The target is a B30.2/SPRY domain-containing protein from Streblomastix strix, and the sequence used may cover just one domain of it. The binding site lies mainly along the strands and loops near its N terminus.

Target sequence: MKKISKTQQKNNCISLSQVLENGVYSVEAVFENTDNNWNGVGIVQDSYNIPDDSRPDQSPGQAHMAVYGVQIFSGNTWCKGNRTDGNAKFQNNQIIKMEYDSEKGTLIFFLDNIQQPVYITGIKEKVRFMIYLYNSGSSCTIRSLKKLAAPTSVYMPNEKAVLW

Starting design, a 76-residue minibinder: EEEILEAKKDDFFSLPGKDPNDPDLELIQATPEEARKFAAELGIEIAYWFKAVDKNGNIVFGAGYDPTTDIIAVID

Backbone model:
């Protein structure tokens, strides 16, 4: 279990060390003490060194990232600077899961075990899971990070694929 | 480094089951090799790493703080 906490009000994008390749991976995260805004979960290119004070929905970082969350009033999912609405707004203490499938090149989000319709597709390079935090005193706990034997996501009639 | 430990101790015991009043746990500076392992697990640079060790010297968890980014990290 890993917990990352903020002591200053400043943007931080934090990548996890596991390179996502050759399999299906899941990560579960829980946020605490946020404004239910300015936080998120996603991926970043393995090769990108994330600068301090980076927002995943702005340059320069956005070109290298995809994220669920960030700005609740501007959209639910960002991919390389492009917003796509349709996923549920999440709050503190909810369990947010990401499932990455390297064979399909997909990143799919779950909120309290409910699969979300907007997902990222076309991922054909090394990436790592990432979290985004802003608020002083806020935190994110990584509850689990697993390699799975098989994907758990399913087809959804209302799904929206966003190209990486 | 002692100033960081005193100021951030409660933040370092933020994971479940970690008790800052456990008389058998001691927070001490991580070695450079241990710091590299903690940083590799986290995926970002952290300026100061500590380890919580039990009475046998086993590492129970790692804790870090970086004053440049103001991130606290706890890893078990």
């Amino acid at each position: 279990m890993k917990k990352i906490s903020k002591t200053q009000q400043k943007n931080n994008c934090i990548s996890l060390s596991q390179v996502l390749e050759n399999g299906v991976y899941s990560v579960e995260a829980v946020f605490e003490n946020t404004d239910n805004n300015w936080n998120g979960v996603g991926i970043v290119q393995d090769s990108y060194n994330i600068p301090d004070d980076s927002r995943p929905d702005q340059s320069p970082g956005q070109a290298h990232m995809a994220v669920y969350g960030v700005q609740i009033f501007s959209g639910n999912t960002w991919c390389k600077g492009n917003r796509t609405d349709g996923n549920a707004k999440f709050q503190n203490n909810q369990i947010i899961k990401m499932e990455y499938d390297s064979e399909k090149g997909t990143l799919i989000f779950f909120l309290d075990n409910i699969q979300q319709p907007v997902y990222i597709t076309g991922i054909k390079e090394k990436v790592r899971f990432m979290i985004y935090l802003y608020n002083s005193g806020s935190s994110c706990t990584i509850r689990s990070l697993k390699k799975l034997a098989a994907p758990t996501s399913v087809y959804m009639p209302n799904e929206k694929a966003v190209l990486w | 480094e002692e100033e960081i430990l005193e100021a951030k101790k409660d933040d370092f015991f933020s994971l479940p089951g970690k008790d800052p009043n456990d008389p058998d746990l001691e927070l001490i500076q991580a070695t450079p090799e241990e710091a590299r392992k903690f940083a590799a697990e986290l995926g970002i640079e952290i300026a100061y790493w500590f380890k919580a060790v039990d009475k046998n010297g086993n590492i129970v968890f790692g804790a870090g703080y970086d004053p440049t980014t103001d991130i606290i990290a706890v890893i078990d």

The binder's fourth strand, from D70 to D76, pairs with the target's backbone between M1 and T7. Its first and second helices and nearby loops add further contacts. All structures and outcomes here are computed, with effects on binding inferred from models of the complex rather than measured. Each mutant changes the binder and is compared with the baseline, the best design up to that point.

## L15V

Binder L15 sits in the first helix. What happens if it becomes valine?

Result: Predicted binding is reduced. Leucine rests against target M1 and K3, whereas the mutant cannot be placed reliably. Valine is shorter and less suited to helices, and either property may matter.

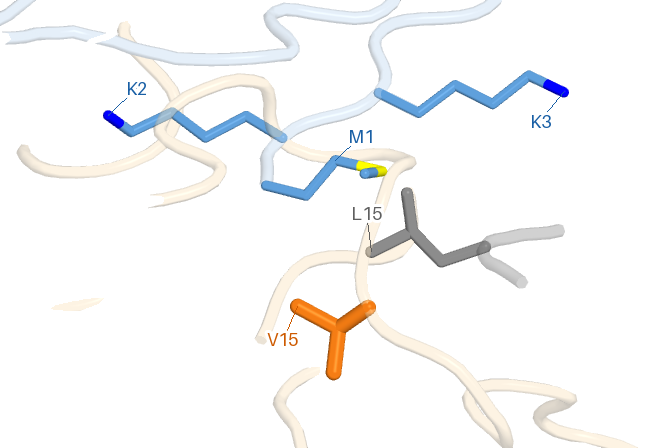
L15V is overlaid on the baseline pose near target M1, K2 and K3, with the old side chain gray, the new one orange and target residues blue. Only one of the repeated predictions is pictured each time, with dashes for its possible hydrogen bonds; some don't hold up in repeat predictions, and the text doesn't count them.

## I71T

Can threonine stand in for I71 in the binder's pairing strand?

Result: The modelled interface deteriorates. Isoleucine packs against target N12 and I14, and no dependable pose emerges with threonine. Both are branched residues that suit strands, so the loss of nonpolar bulk is a likely cause.

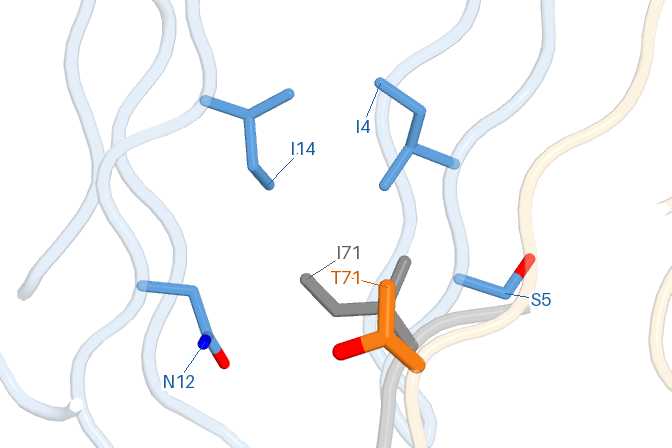
I71T is overlaid on the baseline pose beside target I4, S5, N12 and I14.

## S14D

Binder S14, in the first helix, touches target K3. How does aspartate fare beside that lysine?

Result: S14D is computed to be unfavorable. Opposite charges might attract, but the mutant's placement is too uncertain to show such a pairing. The contacts leave the decline unexplained.

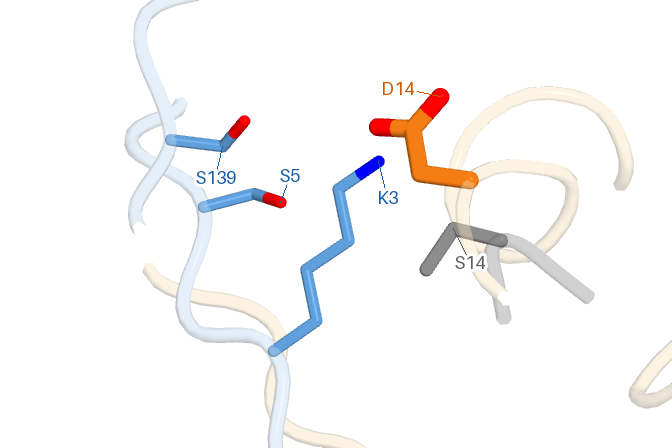
S14D is overlaid on the baseline pose with target K3, S5 and S139.

## L15D

What about aspartate at the neighboring binder position, L15?

Result: L15D is a poorer predicted binder. Leucine's packing against target M1 and K3 gives way to an uncertain pose. Valine and aspartate are both shorter and weaker helix formers, suggesting that leucine's reach or helical preference counts.

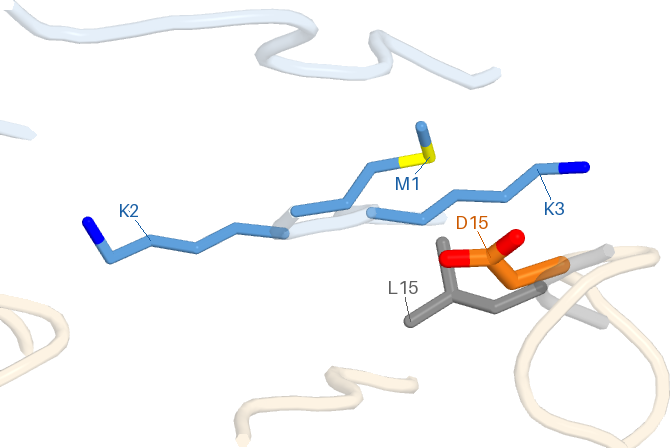
L15D is overlaid on the baseline pose near target M1, K2 and K3.

## D70A

What follows when D70, at the start of the binder's pairing strand, is trimmed to alanine?

Result: Predicted binding is reduced. Aspartate hydrogen-bonds to target T7 through both backbone and side chain, and touches Q8. The mutant has no reliable pose, perhaps because alanine lacks the polar group that helps secure this end.

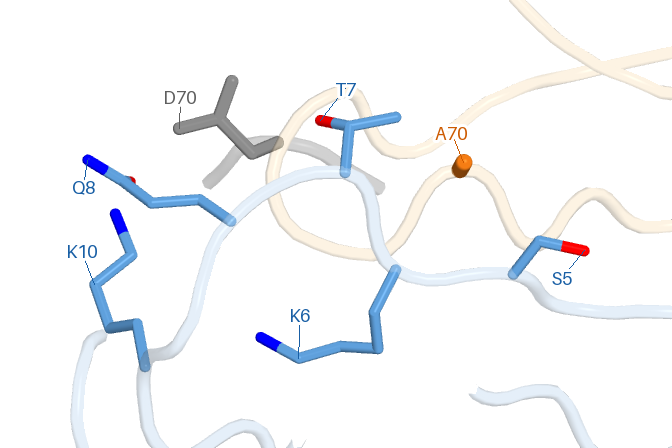
D70A is overlaid on the baseline pose beside target S5, K6, T7, Q8 and K10.

## E2Q

What does swapping glutamate for neutral glutamine do early in the binder's first helix?

Result: The modelled interface improves greatly, and E2Q becomes the baseline. Neither residue steadily touches the target, so the effect appears indirect.

Elsewhere, binder L15 trades target M1 for S5, binder L42 meets target K2, and binder S14 leaves target K3. Binder G43 gains a backbone hydrogen bond to target S17 as binder A40 loses one. These shifts do not reveal why the substitution helps.

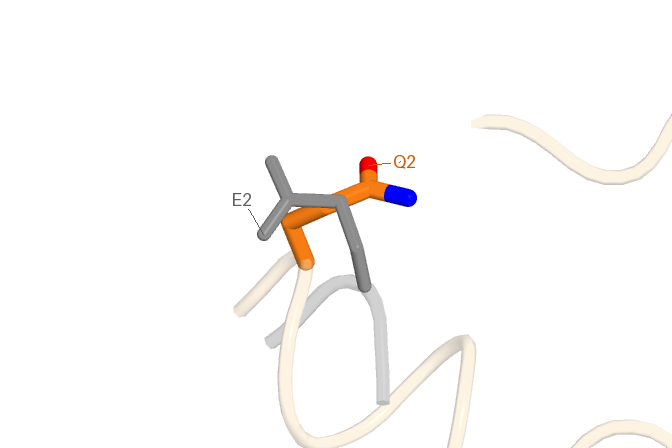
E2Q is shown with no target residue close enough to draw.

## E1L+P32E+N56D

Binder E1 is at the chain's tip, P32 in the second helix and N56 in a loop. What happens when all three change?

Result: The mutant is a much poorer predicted binder. None of the original residues has a lasting target contact, yet the new complex cannot be modelled with confidence. No single substitution can be blamed from this combination.

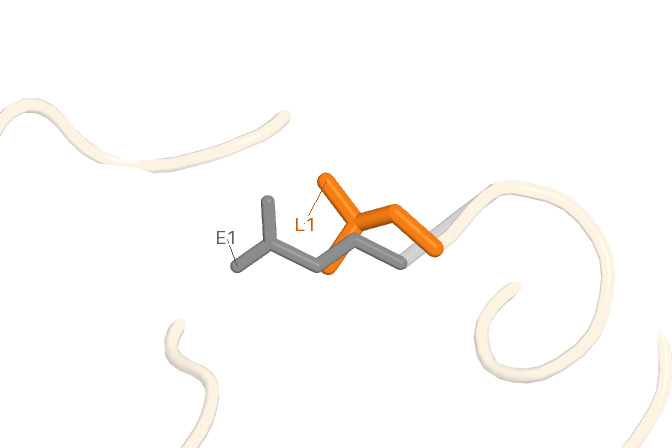
E1L is overlaid on the baseline pose, with no target residue near enough to draw.

## D70N+V74I+D76V

How does the binder's pairing strand respond to these three substitutions?

Result: The modelled interface deteriorates sharply, although the strand's backbone pairing survives. Binder N70 gains a hydrogen bond to target Q8 but lacks the salt bridge that D70 makes to target K10 in this baseline. Binder I74 keeps valine's contacts with target M1 and K3, while binder V76 loses aspartate's extra hydrogen bond to the M1 backbone.

Packing against target K2, I14 and I142 also thins. Losing the salt bridge may contribute, but the individual effects cannot be separated.

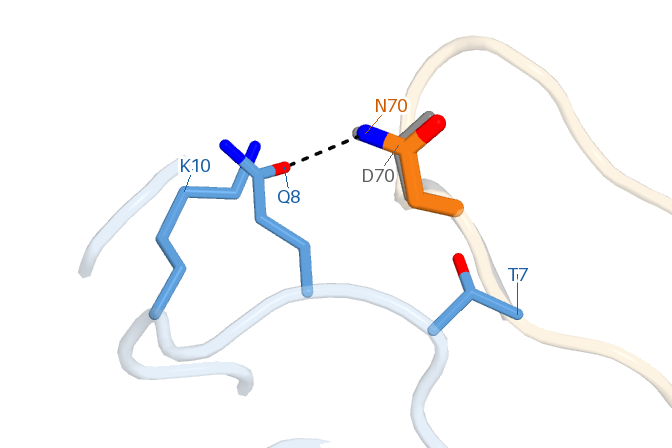
D70N is shown with target T7, Q8 and K10.

## A7E

What does glutamate do in place of A7, in the binder's first helix?

Result: Predicted binding is greatly reduced. Neither side chain holds a target contact, but several shifts seen with E2Q reverse. Binder L15 moves from target S5 back to M1, binder L42 leaves target K2, and binder G43 loses its backbone pairing with target S17. Added negative charge on this helix may be unfavorable, though that is only an inference.

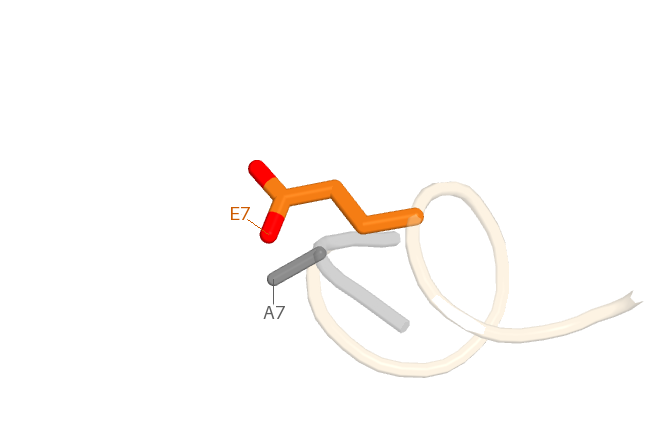
A7E is shown with no target residue within drawing range.

## E1L

How does leucine at the binder's first position fare on its own?

Result: E1L is computed to be strongly unfavorable. The position makes no steady target contact either way. Binder L15 again exchanges target S5 for M1, while binder L42 and I44 lose target I4 and I142, respectively. The cause is unclear, but removing an acidic residue is evidently not sufficient.

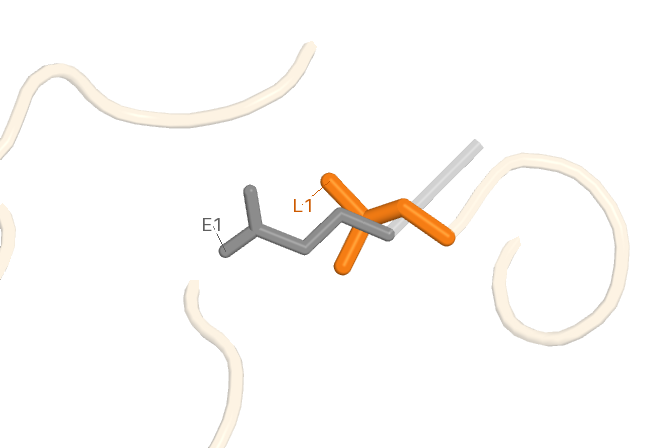
E1L is shown without any nearby target residue.

## T69S+I72S+V74L

What if the binder takes serines at loop position 69 and strand position 72, plus leucine at strand position 74?

Result: Predicted binding is greatly reduced, and no trustworthy pose remains. In the baseline, T69 contacts target N12 and I14, I72 contacts target S5 and T7, and V74 contacts target M1 and K3. Each substitution removes a side chain branched next to the backbone, which might loosen the strand, but their shares are unknown.

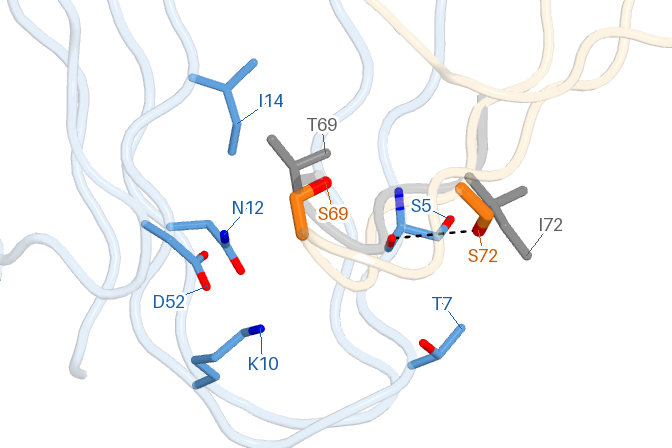
I72S and T69S are shown with target S5, T7, K10, N12, I14 and D52.

## I72S

What does I72S do to the binder without the other two substitutions?

Result: This too is a far poorer predicted binder. Isoleucine pairs with the backbone of target S5 and packs against T7, while the serine mutant finds no convincing placement. A small polar side chain probably offers too little packing and strand support.

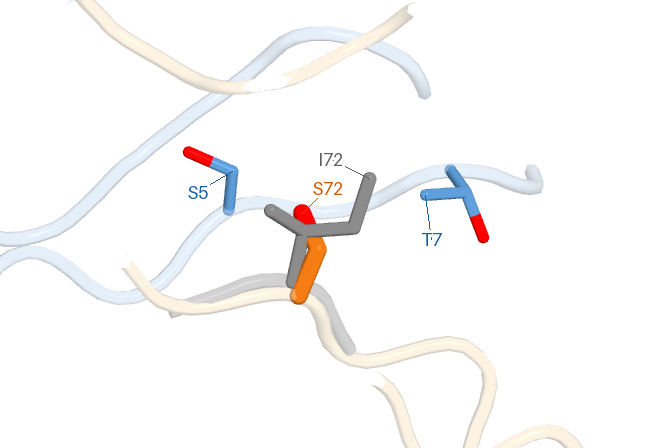
I72S is shown beside target S5 and T7.

## I72T

Threonine shares isoleucine's branching. How does it behave at binder position 72?

Result: The modelled interface deteriorates markedly. The backbone bond to target S5 persists, but packing against target T7 disappears. Binder D70 also loses its backbone bonds to T7, though it gains a side-chain bond there. Together with serine, this suggests that position 72 needs nonpolar bulk as well as a shape suited to strands.

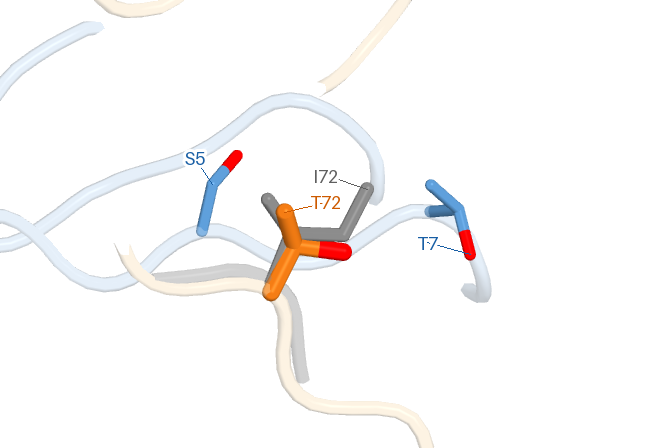
I72T is shown beside target S5 and T7.

## I71R

What happens when long, positively charged arginine replaces binder I71?

Result: I71R is computed to be highly unfavorable, leaving the pose unresolved. In this baseline, isoleucine nestles among target I4, K6, N12 and I14. Since both threonine and arginine fare poorly, this partly hydrophobic patch appears to prefer a nonpolar partner.

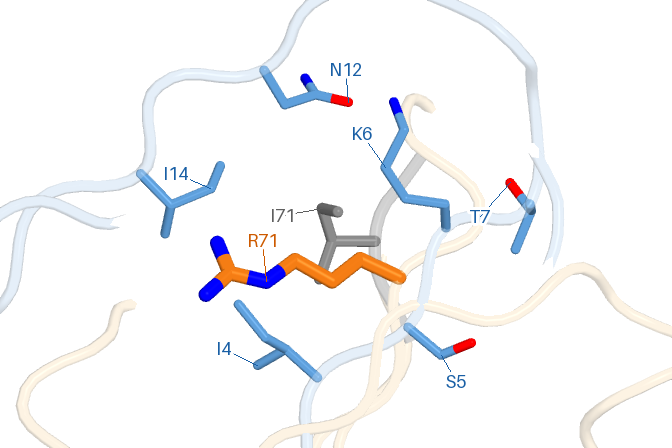
I71R is overlaid on the baseline pose among target I4, S5, K6, T7, N12 and I14.

## D76E

Does lengthening the binder's C-terminal aspartate to glutamate matter?

Result: Predicted binding is essentially unchanged, and the baseline keeps D76. Glutamate preserves the backbone pairing and packing with target M1 but loses the additional hydrogen bond to its backbone. That bond seems dispensable.

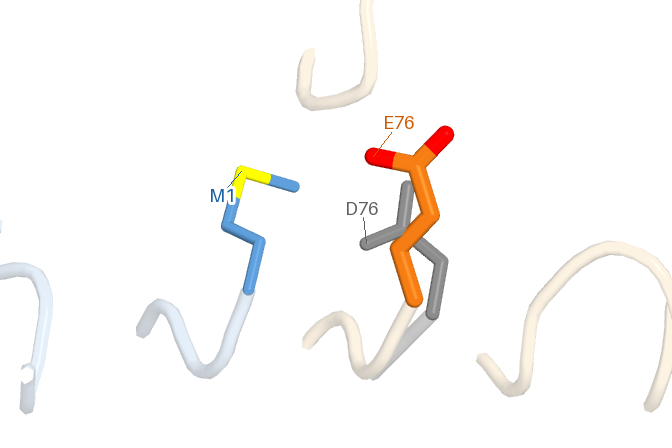
D76E is shown next to target M1.

## E1L+D10A+S14K

What happens when leucine at the binder's tip is combined with alanine and lysine in its first helix?

Result: Predicted binding is improved, and all three substitutions enter the baseline. None of these positions steadily contacts the target before or after. The binder becomes less negative, which could affect its helix or longer-range electrostatics. However, E1L alone is strongly unfavorable, so context matters and the credit belongs to the combination.

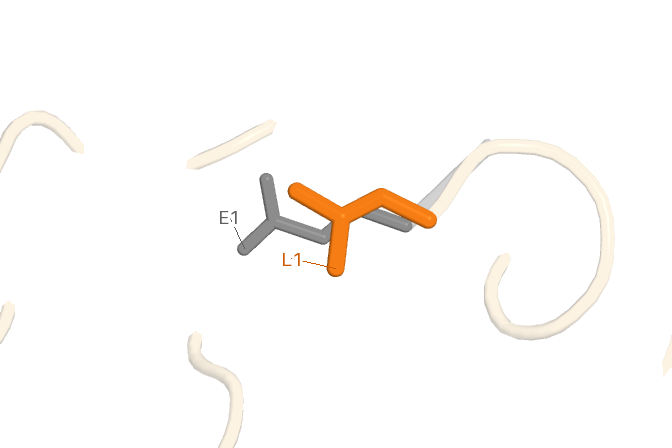
E1L is shown with no target residue close enough to include.

## E41W

How does bulky tryptophan fare at E41, in the loop after the binder's second helix?

Result: E41W is a better predicted binder and is carried forward. Glutamate offers only a hydrogen bond involving backbone with target K2. Tryptophan packs against target K2, I4 and L16, and its backbone pairs with target S17.

Binder G43 gives up its bonds to S17, while binder A40 gains one and binder L15 engages target K3. The broad ring probably helps by covering the nonpolar surface of I4, L16 and the lysine's carbon chain.

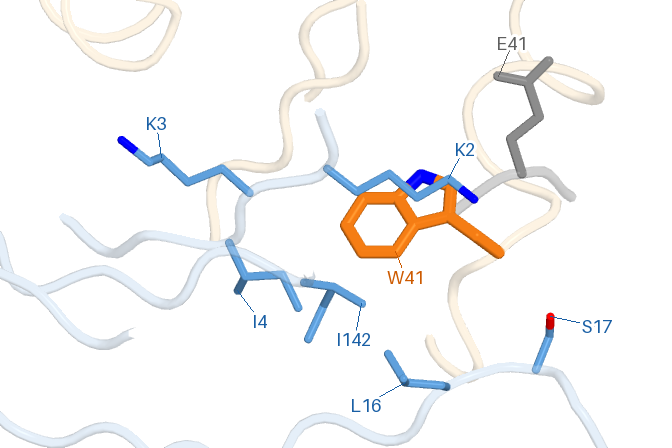
E41W is shown with the old binder overlaid on the new pose, among target K2, K3, I4, L16, S17 and I142.

## K8P

What does proline do in place of K8, within the binder's first helix?

Result: The modelled interface deteriorates substantially. Lysine hydrogen-bonds to target T7, whereas proline makes no lasting contact. Binder F12 now touches T7, but binder L15 loses target S5 and its hydrogen bond with K3. Proline lacks the backbone NH that helices rely on, so distortion may compound the lost bond.

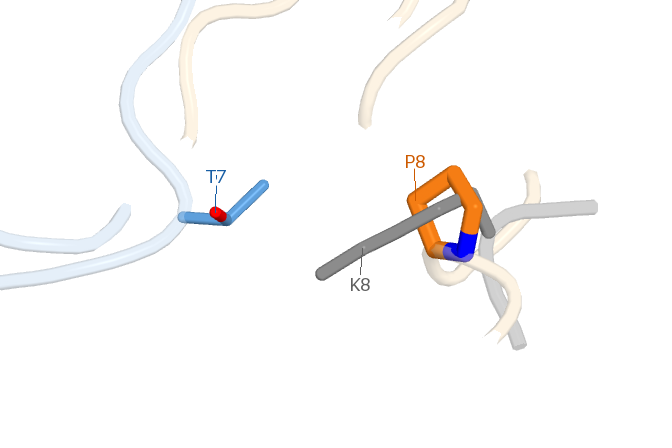
K8P is shown near target T7.

## W41S

What if binder W41 becomes a small serine?

Result: W41S is computed to be unfavorable. Packing against target K2, I4 and L16 vanishes, leaving a hydrogen bond with K2 like glutamate's, and binder G43 resumes pairing with target S17. Serine also lacks glutamate's charge, so tryptophan's advantage probably comes from packing rather than charge removal alone.

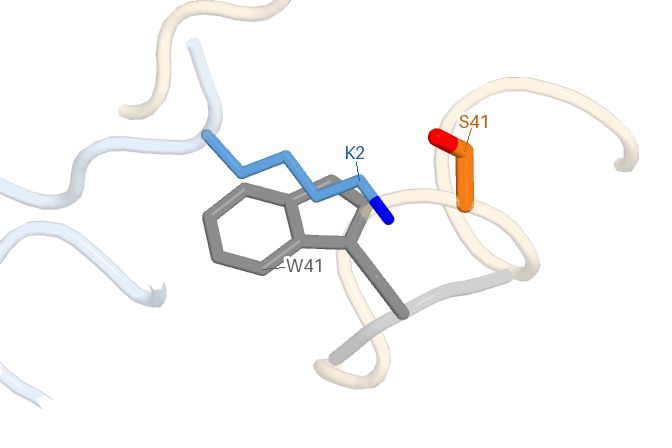
W41S is shown with the old binder overlaid on the new pose, beside target K2.

## What the predictions favor

The best design carries E1L+E2Q+D10A+S14K+E41W. Its predicted binding is greatly improved over the start, and its interface is modelled with confidence.

Final sequence: LQEILEAKKADFFKLPGKDPNDPDLELIQATPEEARKFAAWLGIEIAYWFKAVDKNGNIVFGAGYDPTTDIIAVID

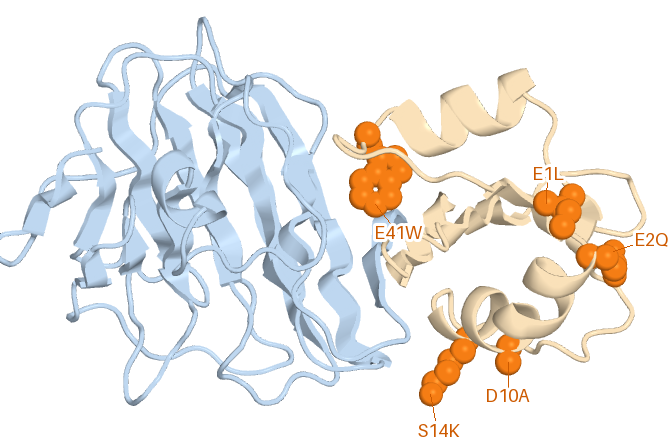
The final complex shows the target in pale blue and the binder in pale orange, with side chains that differ from the start as orange spheres.

The predictions favor a binder strand whose positions 70, 72, 74 and 76 pair with the backbone of target T7, S5, K3 and M1. Isoleucine suits position 71, against target N12 and I14, and position 72, against target S5 and T7. Aspartate is preferred at 70, beside target T7 and Q8, while 76 accepts either acidic residue.

Around that strand, the models favor a large aromatic at binder position 41 over target K2, I4 and L16, leucine at 15 against target K3 and S5, and lysine at 8 reaching target T7. They disfavor polar replacements at binder positions 71 and 72, shorter side chains at 15, proline at 8, and the acidic residues tried at 7 and 14. A less acidic first helix tends to fare better, but these apparently indirect effects depend on the surrounding sequence.